# Substitutions in a minibinder against a Bartonella DUF2087 domain-containing protein

Target sequence: MGKEALHKRNTRNSLISAMTSPTLRTVYAAIILGANNLSDILKHIDSNAKTIHKSINRLLNLGLIQNTKEGFQAIDTLWQALEDKNVRNMENLSDRHLETEEMLSKIAQAFQKEKIYSETKVSKICNLFTIDFARLRRTLVESGFLKRYASKYQRVR

Starting binder: SRRRSSSSSADDAADADDEDLFLVIMFFNVFNKYLRVLRAYLKVKDDVDDSDDDDDDDKKKIKKKLKELEEELEELEEPLDNLQAMLVQQLQ

This is the structural model for those sequences.
């Protein structure tokens, strides 16, 4: 019976769908952190009540939040499972793993293609994936994902 | 007009784990940092609401911290958006 695999795929797709817009993402983040009603969410998000209400309804329909007697609450069992894997995968994203073409290609996706970045901005983005961000920055250039010109960097692939 | 090369989706999670899992995990790591910064921002914002207005130096320090946290949140939005666009591309 493939119900567990189908349910896992549907939950992953719902999470990805919630991340399709900054507003949905920010509303979901606020609810995870304990904002449980529209008024509390409005305090933290530069958006109007109509847009936030639509976002809440979408999150409810996706099954990512629920409405309880205490207000909106995140359904976050997927995050807990991903957190355990994230600890293990951050260790696997050590310097030796970050030098593979496959991993560099995925890390390059954090940059907008053809956009020009300062060295500080590139280093901050690389620091999201490793403490040794200078090595990752250098490796992205040496592998051809970033091009360095006059102290600026551009994603080219 | 022959375009549609392939319509078959991944059979099970086993094949999708290599690509979808890595991008999902990378996005999750950035989003988790966003959550930690947002939590810190909200705590500092509550301190402004609870603090007396009597001490201008304390109020300036708290507002400077808020601005630093707001800038950090803004810096995280771009990589989140870029990774998200890639993940959307992998939905069907």
């Amino acid at each position: 019976m493939g119900k567990e695999a189908l349910h896992k795929r549907n939950t992953r797709n719902s999470l990805i769908s919630a991340m399709t817009s900054p507003t949905l993402r920010t509303v979901y983040a606020a609810i995870i952190l304990g904002a449980n009603n529209l008024s509390d969410i409005l305090k933290h998000i530069d958006s109007n009540a109509k847009t936030i209400h639509k976002s809440i309804n979408r999150l409810l329909n996706l099954g990512l939040i629920q409405n309880t007697k205490e207000g909106f609450q995140a359904i976050d069992t997927l995050w807990q499972a991903l957190e355990d894997k994230n600890v293990r995968n951050m260790e696997n994203l050590s310097d030796r793993h970050l030098e593979t073409e496959e991993m560099l290609s995925k890390i390059a996706q954090a940059f907008q293609k053809e956009k020009i970045y300062s060295e500080t901005k590139v280093s901050k983005i690389c620091n999201l994936f490793t403490i040794d961000f200078a090595r990752l920055r250098r490796t992205l250039v040496e592998s051809g994902f970033l091009k360095r010109y006059a102290s600026k960097y551009q994603r080219v692939r | 007009s022959r375009r549609r090369s392939s319509s078959s989706s991944a059979d099970d999670a086993a094949d999708a784990d290599d690509e979808d899992l890595f991008l999902v995990i990378m996005f999750f790591n950035v989003f988790n940092k966003y959550l930690r910064v947002l939590r810190a921002y909200l705590k500092v914002k509550d301190d402004v609401d609870d603090s007396d207005d009597d001490d201008d130096d304390d109020k300036k320090k708290i507002k400077k911290k808020l601005k630093e946290l707001e800038e950090e949140l803004e810096e995280l939005e771009e990589p989140l958006d870029n990774l998200q666009a890639m993940l959307v591309q992998q939905l069907q």

All structures here are models, and the binding effects estimated from them have not been tested by experiment.

## Round 1: Q84M

Q84M, in binder helix 2, leaves predicted binding essentially unchanged. Glutamine hydrogen-bonds to target R25 and to the backbone of target M19 and T20. Methionine cannot keep those bonds, but lies against target I16, M19 and T20, so nonpolar contact may offset the loss. The starting design remains the reference.

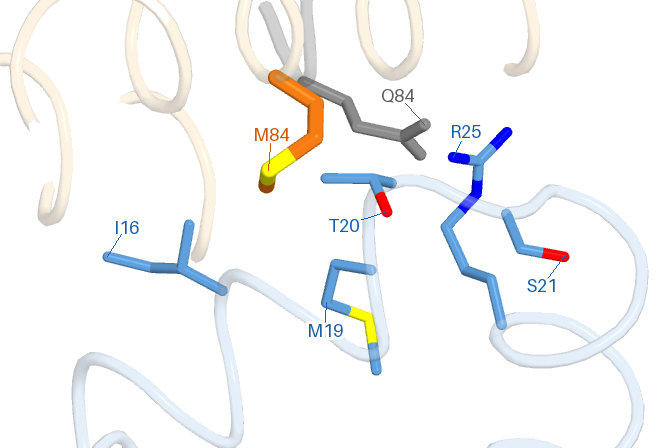
Q84M near target I16, M19, T20 and R25, with the old side chain gray, the new one orange and target residues blue. Throughout, dashed lines are the polar contacts of just the one model drawn; the text follows the consensus of the predictions, so the two can differ.

## Round 2: D18V/E19S

D18V/E19S is predicted to impair binding. In helix 1, D18 has no persistent partner and E19 only grazes target K106. The variant cannot be placed reliably on the target, and such sparse original contacts do not explain why. Neither substitution is kept.

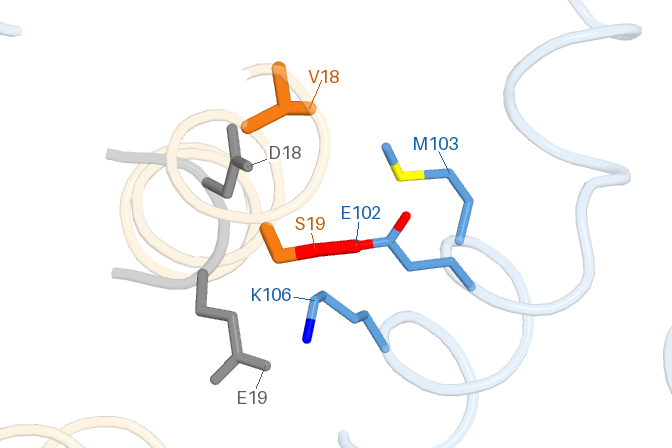
D18V/E19S beside target E102, M103 and K106.

## Round 3: F28L/E78L

The F28L/E78L variant is expected to be a weaker binder, and its placement is uncertain. In the reference, F28 in helix 1 rests against target W79 and L82, while E78 in helix 2 forms a salt bridge with target K115 and a hydrogen bond with target Y117. Leucine offers less surface than the ring and none of the carboxylate's polar chemistry. Either loss could matter, and both original residues stay.

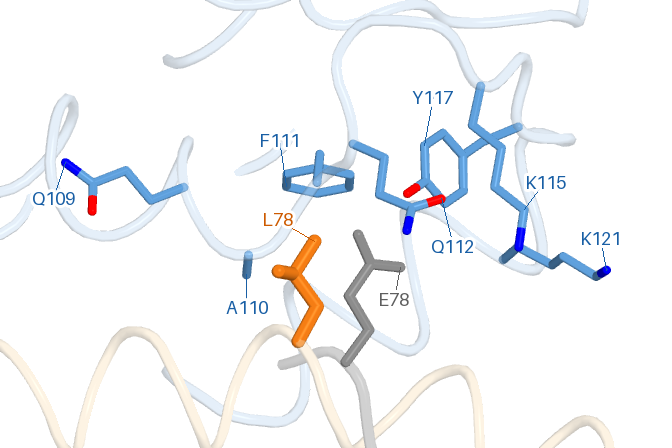
E78L with target Q112, K115, Y117 and K121.

## Round 4: D81Y/L83Y

With D81Y/L83Y in helix 2, predicted binding is about the same. Y81 gives up the aspartate's salt bridge to target R25 and finds no lasting partner. Y83 keeps the leucine's contacts with target Q109 and A110, reaches target F129, and hydrogen-bonds to the backbone of target K106 and I107. Meanwhile, binder V30 loses target F129 and binder L76 loses target L128. Gains and losses may cancel, and the reference stands.

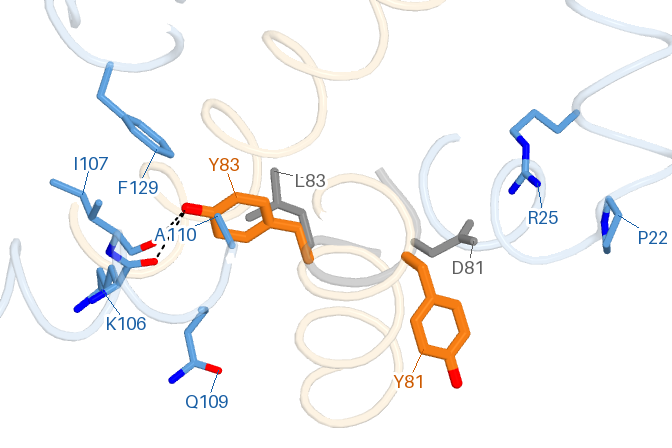
D81Y/L83Y among target R25, K106, I107, Q109, A110 and F129.

## Round 5: N32R/D81S/M86Q

N32R/D81S/M86Q is predicted to improve binding. In helix 1, N32 only brushes target E83, whereas the longer, positive arginine forms a salt bridge with it. In helix 2, Q86 keeps the methionine's contact with target Q109 and adds a hydrogen bond through its amide. S81 trades the salt bridge to target R25 for a faint contact, and binder V24 picks up target R12.

The new polar pairings plausibly outweigh the lost one, although no single substitution can be credited. All three are carried into the new reference.

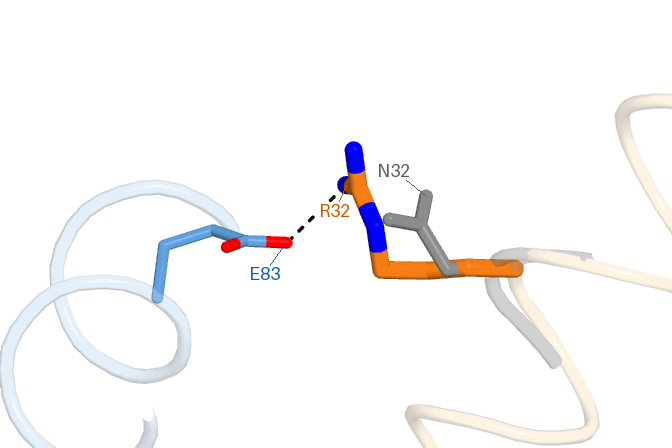
N32R next to target E83.

## Round 6: E77I/N82S/Q84H

Predicted binding is sharply reduced by E77I/N82S/Q84H, and no dependable arrangement of the complex emerges. All three original residues make polar contacts from helix 2: E77 a salt bridge to target R25, N82 a hydrogen bond to the backbone of target A110, and Q84 another to the backbone of target M19. Isoleucine has no charge, serine is shorter, and histidine holds its polar atoms in a rigid ring. Disturbing these links together may be too costly, and the set is dropped.

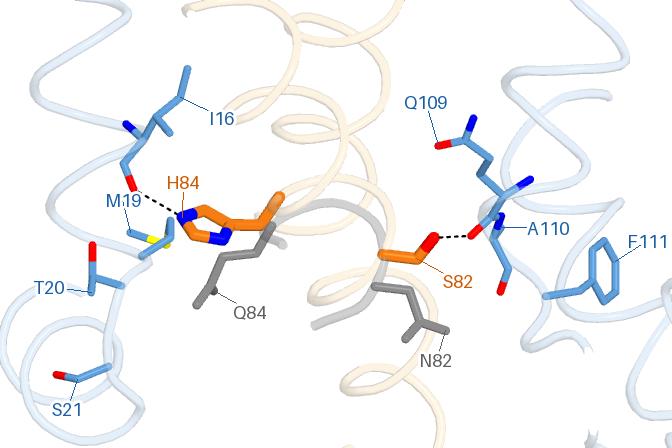
N82S/Q84H with target M19, T20, Q109 and A110.

## Round 7: L76A

L76A alone is predicted to impair binding severely, leaving the binder's position unresolved. This helix 2 leucine makes only marginal contact with target L128, which does not account for so large an effect. Its bulk might support the binder's own fold, but that is conjecture. L76 is retained.

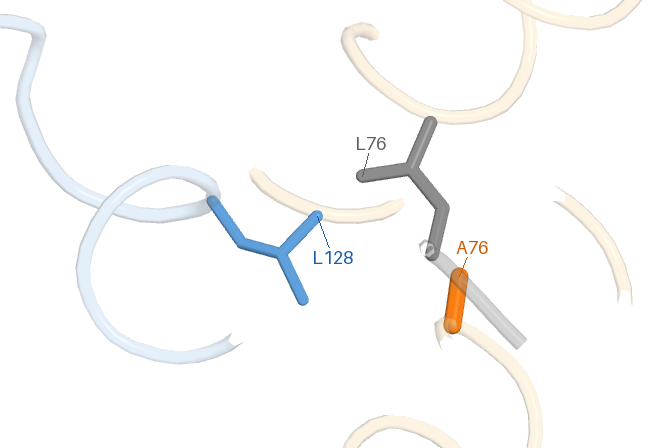
L76A beside target L128.

## Round 8: F22V/F31K/Q86L

F22V/F31K/Q86L is expected to give a much weaker binder, with no trustworthy bound model. In helix 1 of the reference, F22 lies against target L93, M103 and K106, and F31 against target M19, R25 and W79. Valine shrinks the first side chain, while lysine brings a positive charge to a largely nonpolar patch bordered by arginine. In helix 2, L86 cannot reproduce the hydrogen bond to target Q109. Any of these could contribute, and none is adopted.

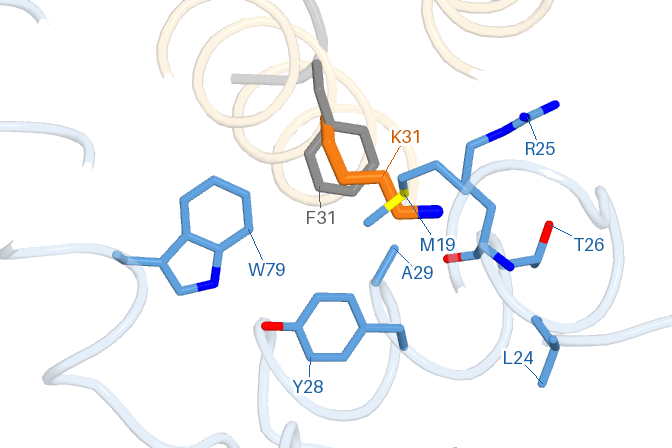
F31K laid onto the reference pose, near target M19, R25, Y28, A29 and W79.

## Round 9: A10E/V24A/Q84K

A10E/V24A/Q84K also greatly reduces predicted binding, and the modeled placement is unreliable. In helix 1, A10 has no consistent target contact and V24 touches target R12. In helix 2, Q84 meets target M19 and T20, with a hydrogen bond to the former's backbone. Alanine offers less packing surface, and lysine may sit poorly near the positive target R25, but the effects cannot be separated. The reference stays.

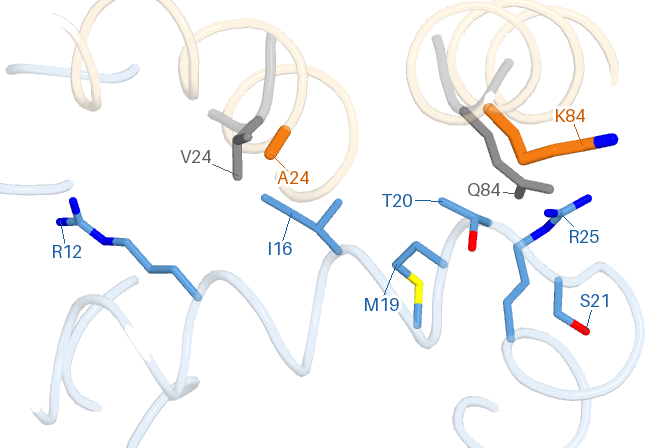
V24A/Q84K with target R12, I16, M19, T20 and R25.

## Round 10: P79V

Predicted binding is improved by P79V. The helix 2 proline touches only target L128, while valine also reaches target A110 and I125. Its branched side chain probably fills this hydrophobic patch better, and restoring a backbone NH may steady the helix.

The gain comes despite the loss of contacts between binder D17, E75 and E78 and target R9, K121 and Y117, respectively. V79 joins the reference.

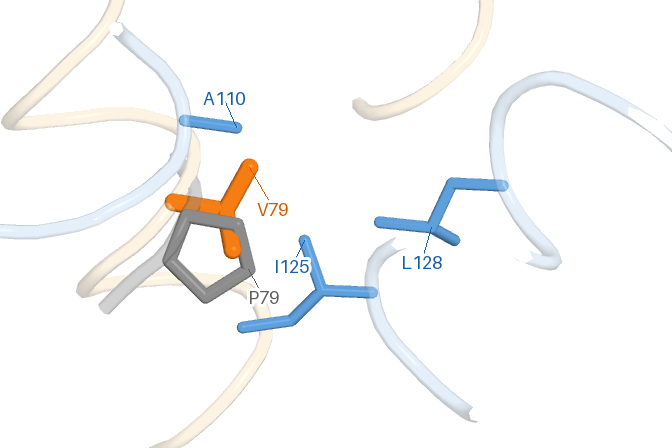
P79V against target A110, I125 and L128.

## Round 11: Y34F/E77Q

The Y34F/E77Q variant is expected to be a stronger binder. In helix 1, F34 loses the tyrosine's hydrogen bond to target T26 but sits against that residue and target A29. In helix 2, Q77 replaces a salt bridge to target R25 with hydrogen bonds to target R25, T26 and the backbone of P22. Binder Q84 also gains contact with target I16.

An amide can both donate and accept hydrogen bonds, which may suit this site better than a carboxylate. The substitutions could be complementary, since target T26 changes polar partners, but neither is tested alone. Both are carried forward.

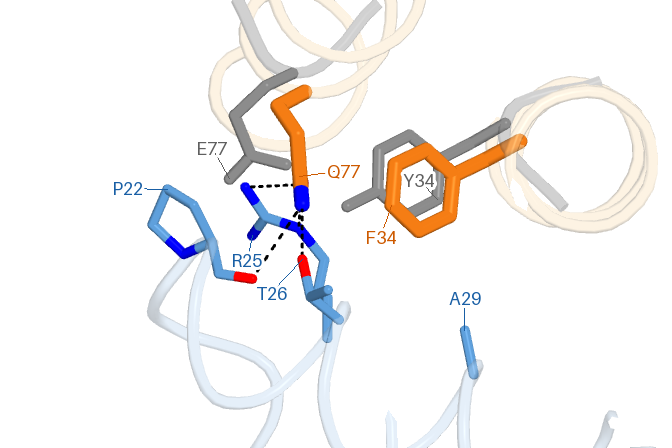
Y34F/E77Q with target P22, R25, T26 and A29.

## Round 12: Q84M

On the current reference, Q84M is predicted to impair binding. Q84 now contacts target I16, M19 and T20 and hydrogen-bonds to the backbone of target I16 and S17. Methionine touches the same residues without those bonds, and binder V24 loses target I16.

In round 1, methionine added contact with target I16. Here glutamine already provides it, so there seems to be nothing to repay the lost hydrogen bonds. Q84 stays.

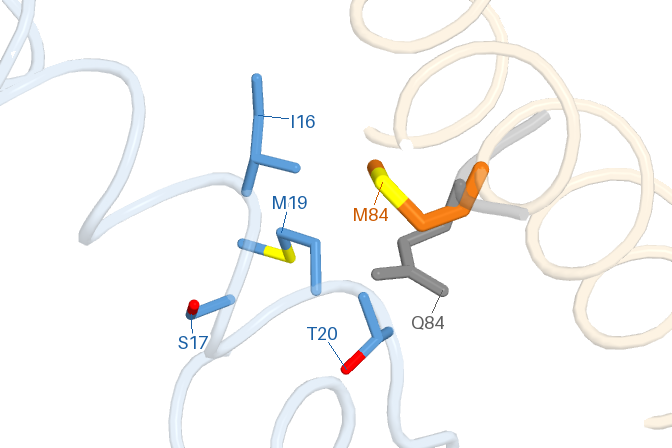
Q84M near target I16, S17, M19 and T20.

## Round 13: F22Q/Q84M

Predicted binding is reduced with F22Q/Q84M. F22 spans target M90, L93, M103 and K106, of which glutamine keeps only the lysine. M84 again lacks the bonds to the target backbone. Binder L91 gains target I16, but binder E19 and L23 lose target K106 and Q109, respectively. Because Q84M is unfavorable by itself, the decline cannot be pinned on F22Q. The pair is set aside.

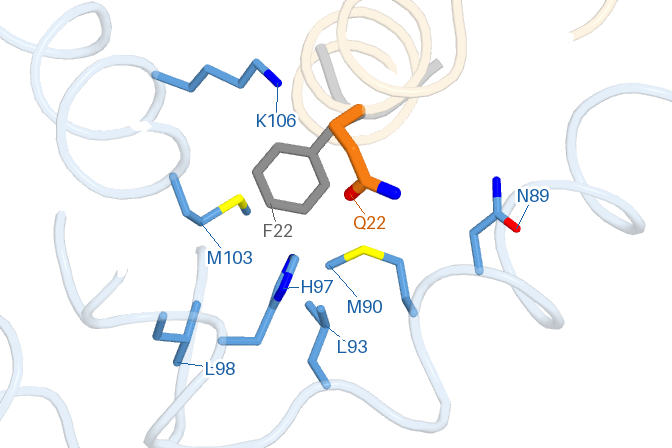
F22Q among target M90, L93, M103 and K106.

## Round 14: V24F

V24F makes little difference to predicted binding. The larger helix 1 side chain keeps target R12 and I16 and extends to target L15 and L82. Binder L21 gains target R12, and binder F28 gains target E83 and N86, while binder E19 loses target K106 and binder Q84 loses target I16. The ring appears to fit, but at some cost to other contacts, and the reference keeps valine.

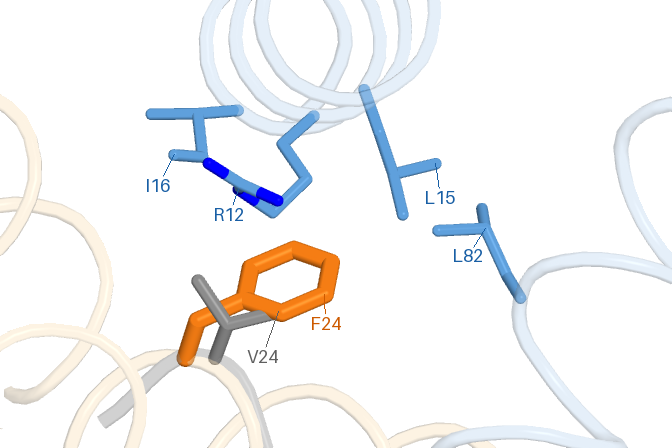
V24F with target R12, L15, I16 and L82.

## Round 15: R32Y/Q77H/L91T

R32Y/Q77H/L91T is expected to produce a far weaker binder, whose docking is uncertain. By now R32 in helix 1 only skims target W79, while L91 near the end of helix 2 touches target N13. Q77 has the richest polar contacts, with target P22, R25 and T26, and a histidine ring may not match their geometry. That is a plausible cause rather than an isolated one. None of the substitutions is kept.

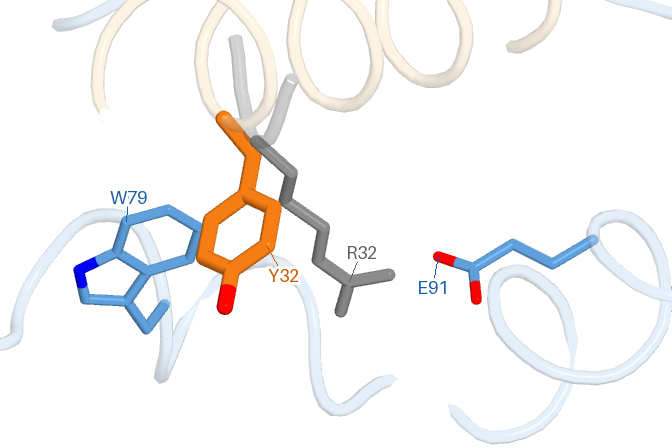
R32Y laid onto the reference pose, near target W79 and E91.

## Round 16: F22Q/E78Q

F22Q/E78Q leaves predicted binding roughly level. This time Q22 contacts target L93 and M103 and hydrogen-bonds to target H97. Q78 gives up the salt bridge to target K115 and leans on target Q112. Binder E75 gains a salt bridge to target K121 and binder N82 a hydrogen bond to the target Q109 backbone, while binder E19, L23 and M26 lose contacts around target K106 and Q109.

Neither the ring at 22 nor the charge at 78 seems indispensable when other contacts compensate. The reference is unchanged.

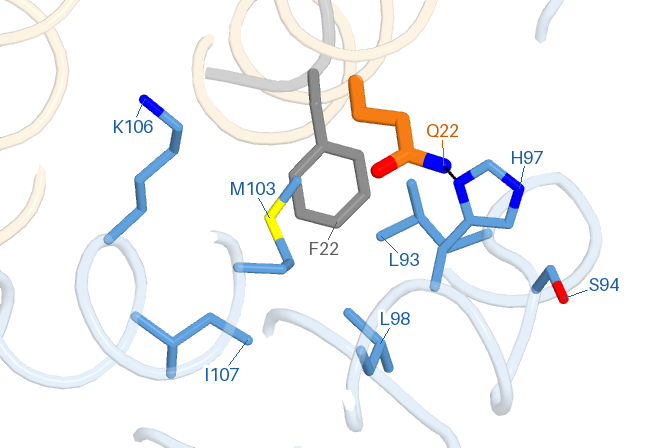
F22Q beside target L93, H97, M103 and K106.

## Round 17: E19D/F31M/N82H

E19D/F31M/N82H is predicted to impair binding substantially. E19 rests against target K106, whereas D19 sits close to the like-charged target E102. F31 covers target M19, Y28, A29, I32 and W79, but methionine meets only target R25 and W79. H82 keeps target Q112 and loses the hydrogen bond to the target A110 backbone. Binder V30 and L83 also lose target F129 and Q109, respectively.

Repulsion, thinner packing and a missing hydrogen bond could all contribute. The variant is discarded.

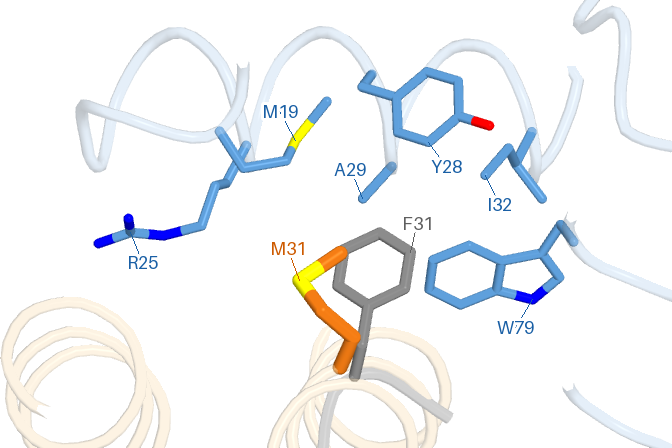
F31M with target M19, R25, Y28, A29, I32 and W79.

## Round 18: L38M

Predicted binding is essentially unchanged by L38M. In helix 1, methionine keeps target L33 and exchanges target A29 for T26, while binder F31 loses target A29 and binder L35 loses target L33. The similarly sized hydrophobic side chain seems to rearrange the packing without improving it, so L38 stays.

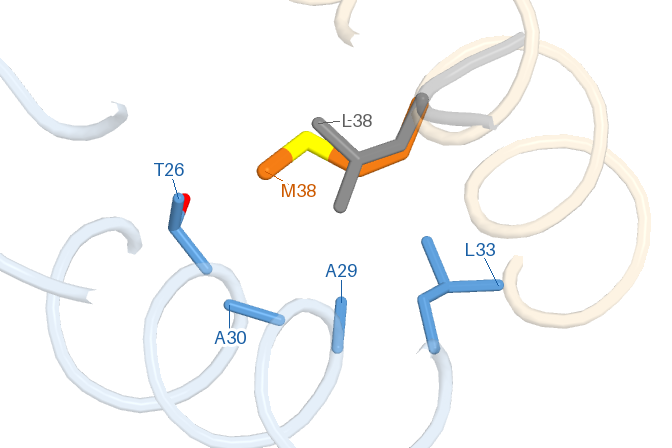
L38M near target T26, A29, A30 and L33.

## The final design

The best design is the reference from round 11, carrying N32R/Y34F/E77Q/P79V/D81S/M86Q. Its interface is modeled with confidence, and it is expected to be a much stronger binder than the start.

Final binder: SRRRSSSSSADDAADADDEDLFLVIMFFNVFRKFLRVLRAYLKVKDDVDDSDDDDDDDKKKIKKKLKELEEELEELQEVLSNLQAQLVQQLQ

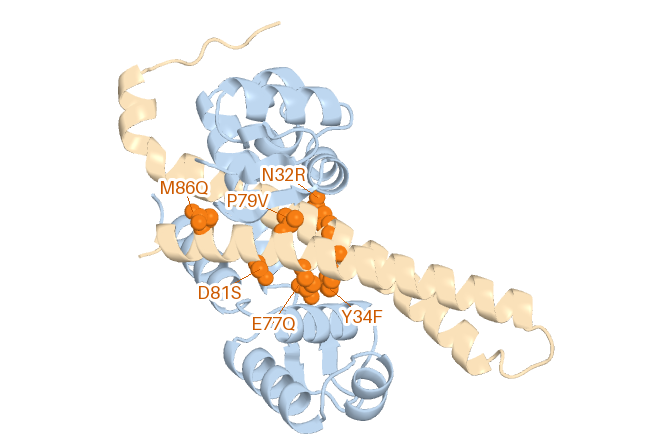
The final complex, with the target pale blue, the binder pale orange and side chains that differ from the start as orange spheres.

## What the predictions favor against this target

The predictions favor a mostly hydrophobic face on binder helix 1. F28 and F31 meet target W79 and nearby residues, F34, L35 and L38 cover target A29 and its neighbors, and M26 and V30 reach target F129. Binder position 24 accepts valine or phenylalanine, position 38 leucine or methionine, and position 22 can take glutamine in a suitable context.

On helix 2, they favor leucine at 76 and valine at 79, facing the hydrophobic patch around target L128. Neutral amides suit the polar sites: binder Q77 at target P22, R25 and T26, Q86 at target Q109, and N82 and Q84 at the target backbone. Apart from Q84, support for these amides comes from combined substitutions. Individual salt bridges look more negotiable, since those from binder positions 77 and 81 disappear in improved designs and the one from R32 does not persist.

The clearest things to avoid are trimming binder L76 to alanine and removing the hydrogen bonds of Q84 without adding packing. Combined variants also caution against replacing the F31 ring, putting histidine in place of the amides, or bringing an acidic side chain close to target E102.